The target was the epsilon chain of ATP synthase from Clostridia, a subunit of the enzyme's central stalk. Its site was a largely hydrophobic surface of β-strands, bordered by loops and charged side chains.

Target sequence: MPTFFLEVLTPERKFFSGEAEEVIFRSVDGEIGILAMHAPTVVAVDVGPLKIKADGKWSEALVTEGFAEIMPDKVIILTDTAEYPEEIDINRAKAAKDRAEERLQKQLSQLEYARSKTALARAMARLKITNPK

Starting sequence of the 64-residue minibinder: SLLEEFKAKAAEIEASTDDPRVIMAQLFELMYGILVERTDDEAREVWREFMRLAKKNDRKARAQ

Here is the predicted structure of the unmutated complex.
Amino acid sequence: MPTFFLEVLTPERKFFSGEAEEVIFRSVDGEIGILAMHAPTVVAVDVGPLKIKADGKWSEALVTEGFAEIMPDKVIILTDTAEYPEEIDINRAKAAKDRAEERLQKQLSQLEYARSKTALARAMARLKITNPK
Amino acid sequence: SLLEEFKAKAAEIEASTDDPRVIMAQLFELMYGILVERTDDEAREVWREFMRLAKKNDRKARAQ
């Protein structure tokens, strides 16, 4: 199966670097799977699952806001945060969700509201990808 | 500082064209070049500025 070079970077680490067969991520327009492109395209990355097929295997990670540059033989994803499910502390994610929900019950400035909504979305996505029982 | 250098280069990029898609691509490459070489608190500061500018230009590109 044809491959392309994939890099996923955050300000804290180089999260993934290697050959991939497929990559799927969420954008504001819905889920994007990589297809051959004639010209480089930069698209927004939204919080949600990042699915990578490499060496015939699928893996899944949580990514948050960022941008992806898509080229015929290379994809670069820059994102605020990237985590494998096993790296996520479920209790901390539940606490973060509770704190964000609590803040949203208060009278908030526009900035505080936007920050609280972002924090809630991140916490909920972390809990979803871990599928807590 | 790395942030001041990024802001200066970003300002040059934004001044060089009025096409938000070109601006986004060049900002992306600038940020990518930084993250390839370093991952630290300064890179985190630059990341925040990059996201601010990239979101602005993404909105402009979508409005066209």

The binder's second and third helices lay across target Leu9, Phe67, Ile76 and Leu78, and the loop between them met target Pro11 to Arg13. All structures and binding outcomes described here were computed rather than measured. Each trial introduced mutations into the best binder so far, termed the current lead.

The first trial combined Phe28Val, Glu29Gln and Asp58Phe, and its predicted effect on binding, judged against the starting design, was an improvement. In helix 2, Val28 kept only target Leu78 from the phenylalanine's broad footprint, while Gln29 replaced a like-charge approach to target Glu69 with a hydrogen bond. In helix 3, Phe58 reached beyond target Phe67 to target Val28 and Ala44. Relieved repulsion and new hydrophobic burial may both have contributed, and all three mutations were carried forward.

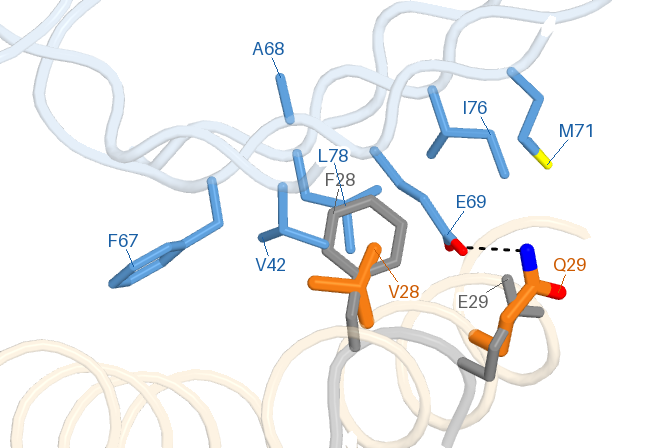
Phe28Val and Glu29Gln near target Phe67, Glu69 and Leu78, with old side chains gray, new ones orange and target residues blue. Each close-up shows one of several predicted models, with close polar atoms joined by dashes; only those that persist from model to model count as bonds in the text.

Versus the current lead, Arg44Met, Trp47Ala and Met51Leu in helix 3 were predicted to bind far worse. Met44 lost the salt bridges to target Glu12 and Asp80, and Ala47 gave up the tryptophan's seat against target Pro11 and Leu78 to Asp80. The binder shifted, perhaps for want of these anchors, leaving Leu51 against target Phe67 and Glu69.

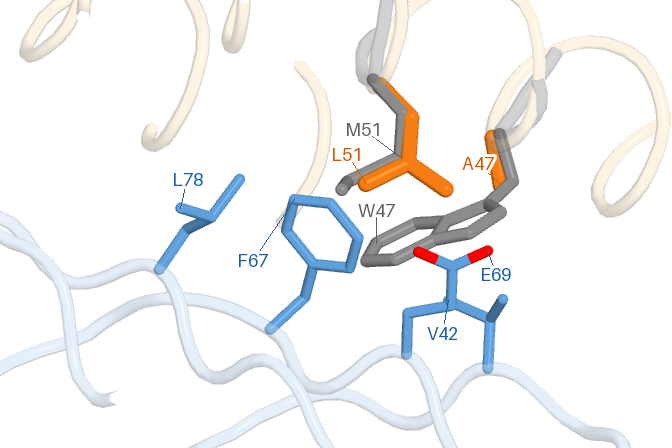
Trp47Ala and Met51Leu near target Val42, Phe67 and Glu69, with the old binder overlaid on the new pose.

With Val28Pro, Gln29Trp and Lys55Arg, computed binding was about equal to that of the current lead. Trp29 still hydrogen-bonded to target Glu69 and also covered target Met71 and Ile76. However, Pro28 traded target Leu78 for Glu69, and Arg55 lost the salt bridge to target Glu65. Gains and losses may have cancelled, and none of the mutations was kept.

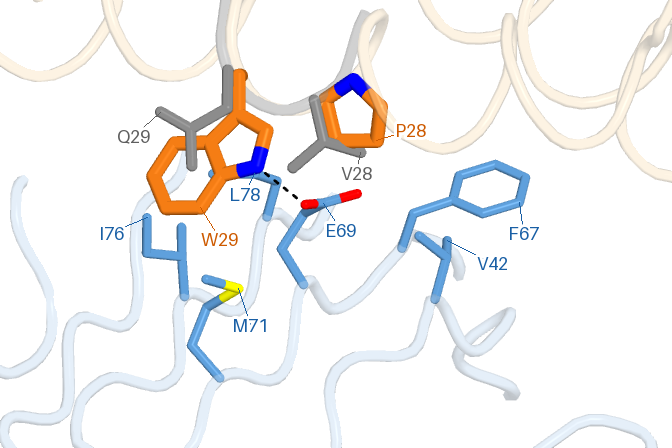
Gln29Trp and Val28Pro near target Glu69, Met71 and Ile76.

The Met24Tyr, Trp47Tyr and Phe58Val variant was expected to roughly keep the current lead's affinity, and was not adopted. Tyr24 preserved contact with target Val42 and Phe67, whereas Val58 reached only target Phe67. Tyr47 occupied the tryptophan's place and hydrogen-bonded to the target backbone at Glu65, Leu78 and Asp80, suggesting that another polar aromatic could serve here.

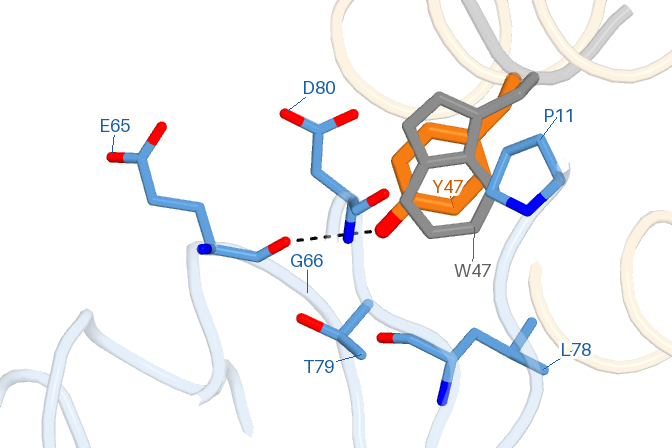
Trp47Tyr among target Pro11, Glu65, Leu78 and Asp80.

A binder carrying Glu4Asp, Ala15Arg and Ala54Met was modelled to associate about as readily as the current lead, which stayed in place. Neither helix 1 position made lasting contact with the target. Met54 rested on target Phe67 as the alanine had, while binder Met24 and Phe50 left that ring, so packing appeared merely redistributed.

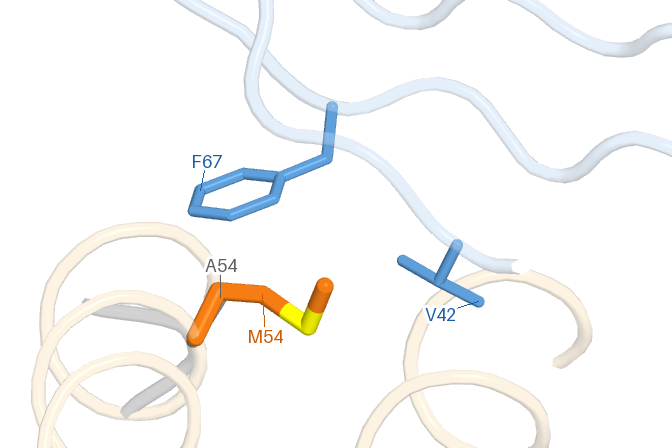
Ala54Met near target Val42 and Phe67.

The predicted effect of Leu35Phe, Ala43Leu, Trp47Val and Lys55Arg was a large reduction in binding. Phe35 added target Leu78 and Leu43 settled on target Pro11, but Val47 retained only that proline, losing the hydrogen bond to target Asp80. Arg55 again lacked the salt bridge to target Glu65. Extra bulk nearby apparently could not replace these interactions.

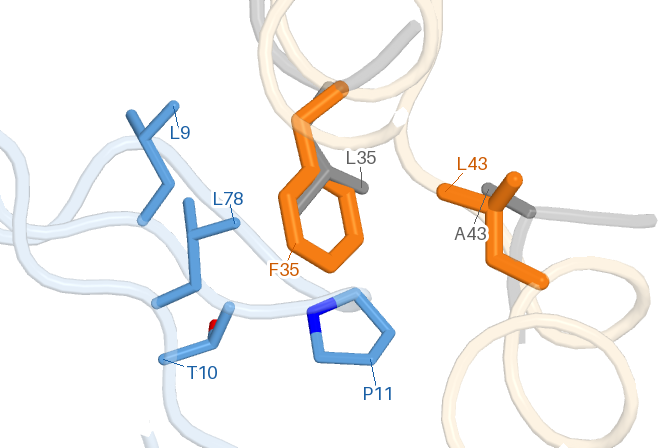
Leu35Phe and Ala43Leu near target Leu9, Pro11 and Leu78.

Relative to the current lead, Tyr32Asp, Ala43Tyr, Arg44His and Met51Val were computed to bind much more weakly. Tyr32 had hydrogen-bonded to target Glu7 and Lys74 while covering target Leu9, Ile76 and Leu78. Aspartate paired with the lysine, but shed most of that packing and brought a like charge near the glutamate. Tyr43 met target Pro11, while His44 and Val51 fell out of contact.

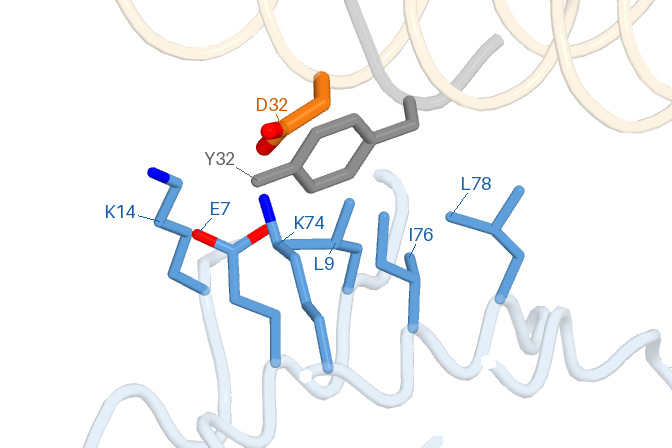
Tyr32Asp near target Glu7, Leu9 and Lys74.

For Met31Ile, Leu35Tyr, Arg44His and Trp47Leu, modelled binding was far poorer than the current lead's. Ile31 stayed on target Leu78, and Tyr35 joined it there. His44 offered target Glu12 a hydrogen bond in place of a salt bridge, and neither it nor Leu47 bonded to target Asp80, plausibly leaving that carboxylate short of partners.

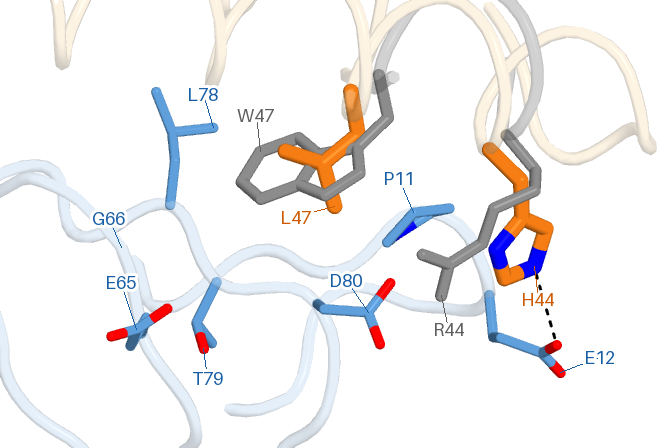
Trp47Leu and Arg44His near target Pro11, Glu12 and Asp80.

The Glu4Asp, Ala15Arg, Ala54Met and Asn57Tyr variant was expected to gain affinity, and became the current lead. Of these positions only 54 touched the target, at Phe67, as before. The same set without Asn57Tyr had been neutral, implicating the tyrosine in this background. Yet neither Asn57 nor Tyr57 steadily engaged the target, so the contacts did not explain the gain.

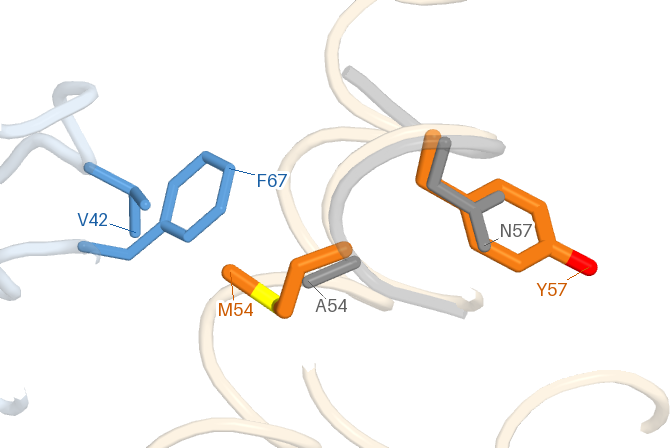
Ala54Met and Asn57Tyr, shown with target Val42 and Phe67.

A binder with Ala25Gly, Val28Leu and Arg62Thr was predicted to associate less readily than the new current lead. Leu28 extended its packing to target Phe67, Ala68 and Ile76, but Thr62 lost the salt bridge to target Asp29. Gly25, like the alanine, only grazed the target, although its flexibility may have destabilized helix 2.

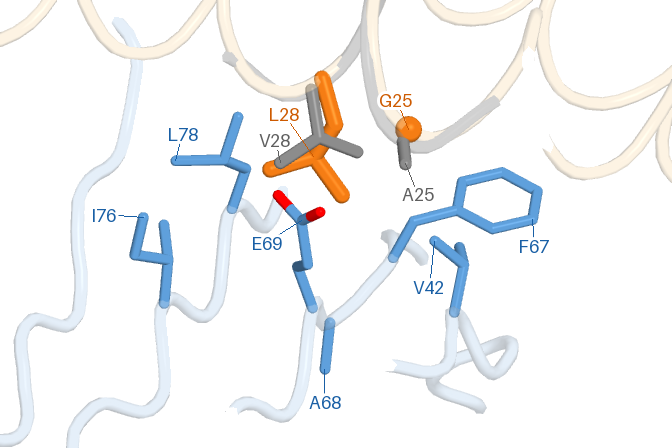
Val28Leu and Ala25Gly near target Val42, Phe67 and Glu69.

The computed effect of Leu35Val, Phe50Ile, Phe58Gly and Arg62Lys was a steep fall in binding. Val35 no longer reached target Leu9 and Thr10, Ile50 left target Leu78, and Gly58 abandoned target Val28, Ala44 and Phe67. Lys62 kept its charge but not the salt bridge to target Asp29. The smaller side chains seemed unable to span the interface.

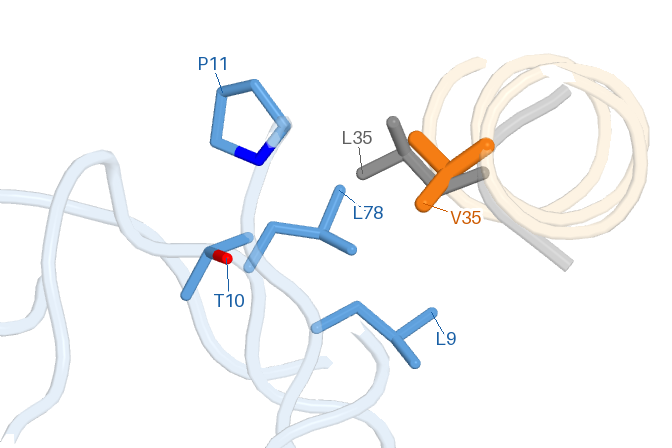
Leu35Val near target Leu9, Thr10 and Pro11.

Against the current lead, Val28Thr, Gln29Lys and Val36Asn were predicted to bind worse. Thr28 kept target Leu78 but left Glu69, with which binder Lys29 now formed a salt bridge. Asn36 hydrogen-bonded to target Lys14, as the valine's backbone had. These contacts offered no clear reason for the decline.

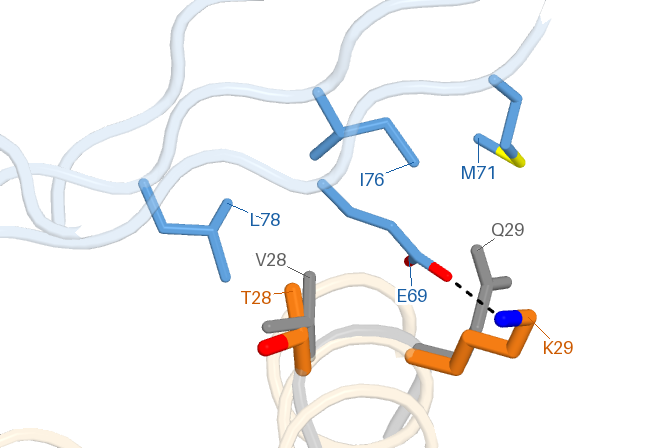
Val28Thr and Gln29Lys near target Glu69 and Leu78.

With Ala25Met, Tyr32Trp and Leu35Glu, modelled binding was weaker than the current lead's. Met25 gained packing against target Val42 and Glu69, while Trp32 kept the hydrogen bond to target Glu7 but lost that to Lys74. Glu35 withdrew from target Leu9 and Thr10, probably because a carboxylate suited this hydrophobic patch poorly.

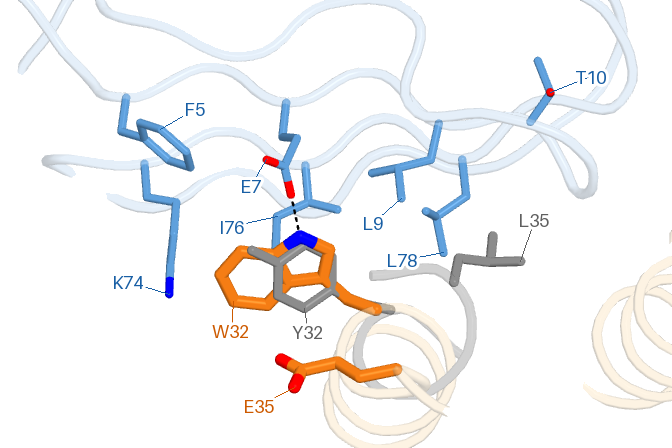
Tyr32Trp and Leu35Glu near target Glu7, Leu9 and Lys74.

The Thr39Leu, Arg44Asn and Trp47Val variant was expected to lose affinity. In the binder's loop, Leu39 preserved the contacts with target Pro11 to Arg13. The likelier cost lay in helix 3, where the short, neutral Asn44 lost both salt bridges and Val47 touched only target Pro11.

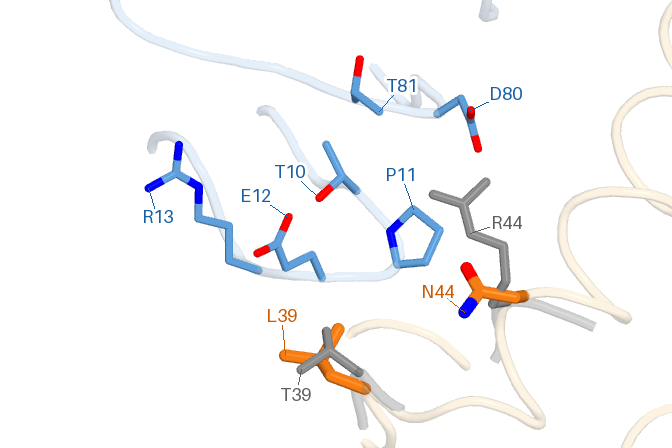
Thr39Leu and Arg44Asn near target Pro11, Glu12 and Asp80.

A binder bearing Tyr32Phe, Asp40Gly, Met54Phe and Phe58Lys was modelled to associate far less readily than the current lead. Lacking the hydroxyl, Phe32 lost the hydrogen bonds to target Glu7 and Lys74, and Lys58 left the nonpolar patch of target Val28, Ala44 and Phe67. Either loss could have mattered. Gly40 retained the backbone hydrogen bond to target Pro11, and Phe54 remained on target Phe67.

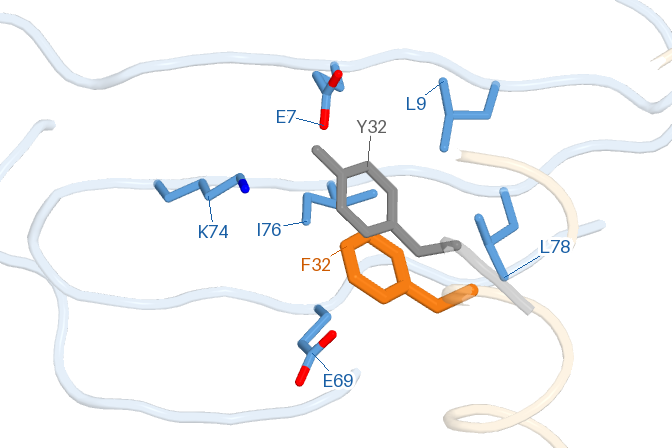
Tyr32Phe near target Glu7, Lys74 and Ile76.

The predicted effect of Thr39Asn, Met51Asn and Arg62His was a reduction in binding. Asn39 hydrogen-bonded to the backbone of target Glu12 but left Pro11 and Arg13. Asn51 merely brushed target Phe67, where methionine had lain along target Glu65 to Phe67. The salt bridges from binder positions 62 and 55 to target Asp29 and Glu65 also disappeared.

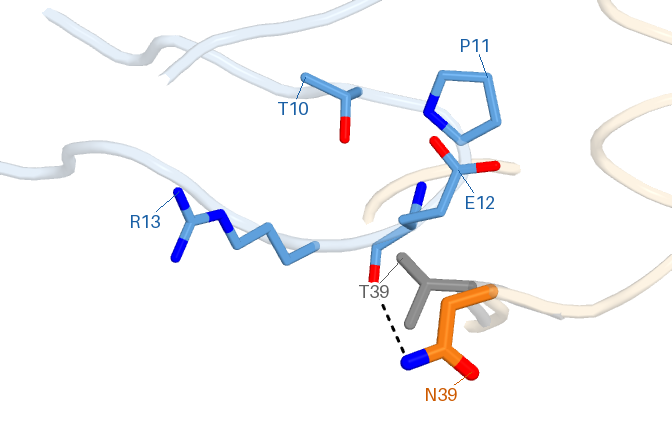
Thr39Asn beside target Pro11, Glu12 and Arg13.

Compared with the current lead, Val36Phe, Thr39Arg and Met54Arg were computed to bind far worse. Phe36 lay against target Lys14 without the former backbone hydrogen bond, and Arg39 kept the loop contacts. Arg54 gained hydrogen bonds to the target backbone at Val45 and Gly66, but binder Arg44 parted from target Asp80. That loss, or the cost of burying new charges, may have contributed.

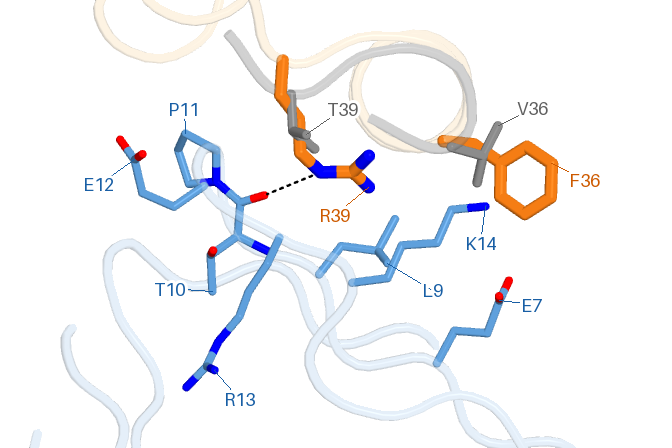
Thr39Arg and Val36Phe near target Pro11 to Lys14.

For Tyr32Ile, Arg44Lys and Met54Ser, expected binding was poorer than the current lead's. Ile32 packed against target Glu69, Ile76 and Leu78 but could not supply the tyrosine's hydrogen bonds, and Ser54 stayed on target Phe67. Lys44 paired with target Glu12 alone, suggesting that arginine's broader guanidinium group was needed to engage target Asp80 as well.

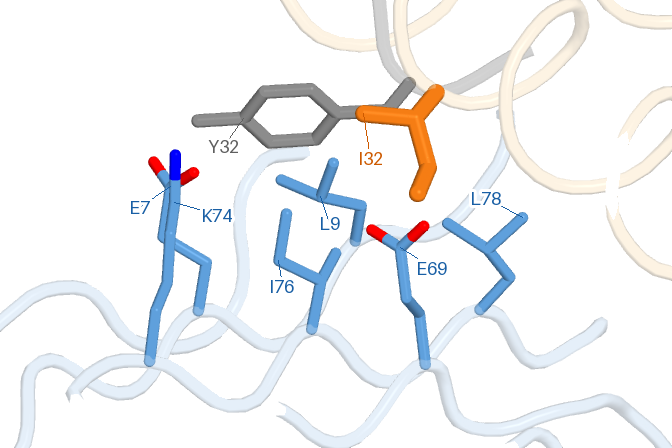
Tyr32Ile near target Glu7, Lys74, Ile76 and Leu78.

The Val28Lys, Gln29Tyr and Arg44His variant was predicted to lose much of its affinity. The replaced residues had contacted target Glu69 and Leu78 from helix 2, and target Pro11, Glu12 and Asp80 from helix 3. The variant could not be placed reliably on the target, so its contacts could not be interpreted.

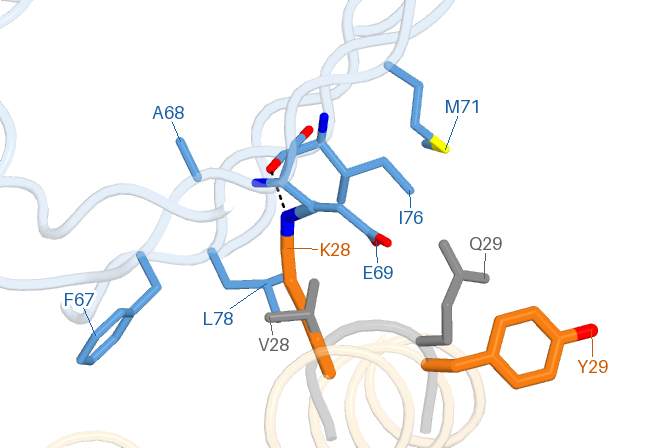
Val28Lys and Gln29Tyr, shown with target Phe67, Glu69 and Leu78.

The best design overall came from the ninth trial and carried Glu4Asp, Ala15Arg, Phe28Val, Glu29Gln, Ala54Met, Asn57Tyr and Asp58Phe. It was predicted to bind far better than the starting design, with a confidently modelled interface.

Final sequence: SLLDEFKAKAAEIERSTDDPRVIMAQLVQLMYGILVERTDDEAREVWREFMRLMKKYFRKARAQ

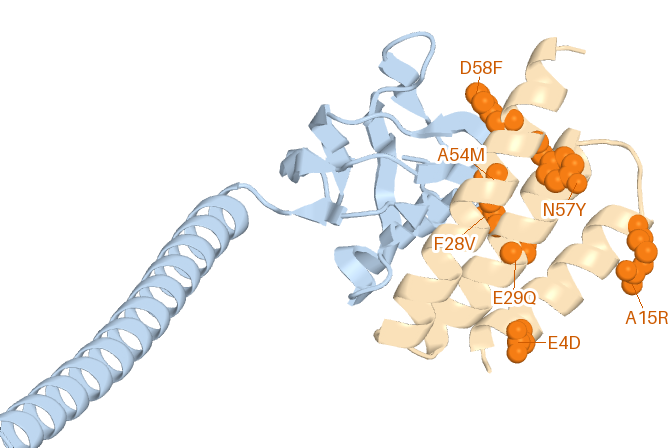
The final complex, with the target pale blue, the binder pale orange and side chains that differ from the start as orange spheres.

Because mutations came in groups, the preferences of single positions remained inferences. In helix 3, the predictions favored Arg44 bridging target Glu12 and Asp80, beside a hydrogen-bonding aromatic at position 47, either tryptophan or tyrosine. They also favored hydrophobic cover of target Phe67 by binder positions 51, 54 and 58, flanked by salt bridges from binder Lys55 and Arg62 to target Glu65 and Asp29. Binder Tyr57 was favored for no evident reason.

In helix 2, the predictions favored valine at 28 with neutral glutamine at 29 opposite target Glu69, Tyr32 bonding to target Glu7 and Lys74, and Leu35 against target Leu9, followed by a loop holding target Pro11. They disfavored designs that replaced binder Arg44 or Tyr32, put an aliphatic residue at 47, shortened or charged position 35, or removed the hydrophobic side chain at 51 or 58. Added contacts elsewhere did not restore predicted binding in any such design.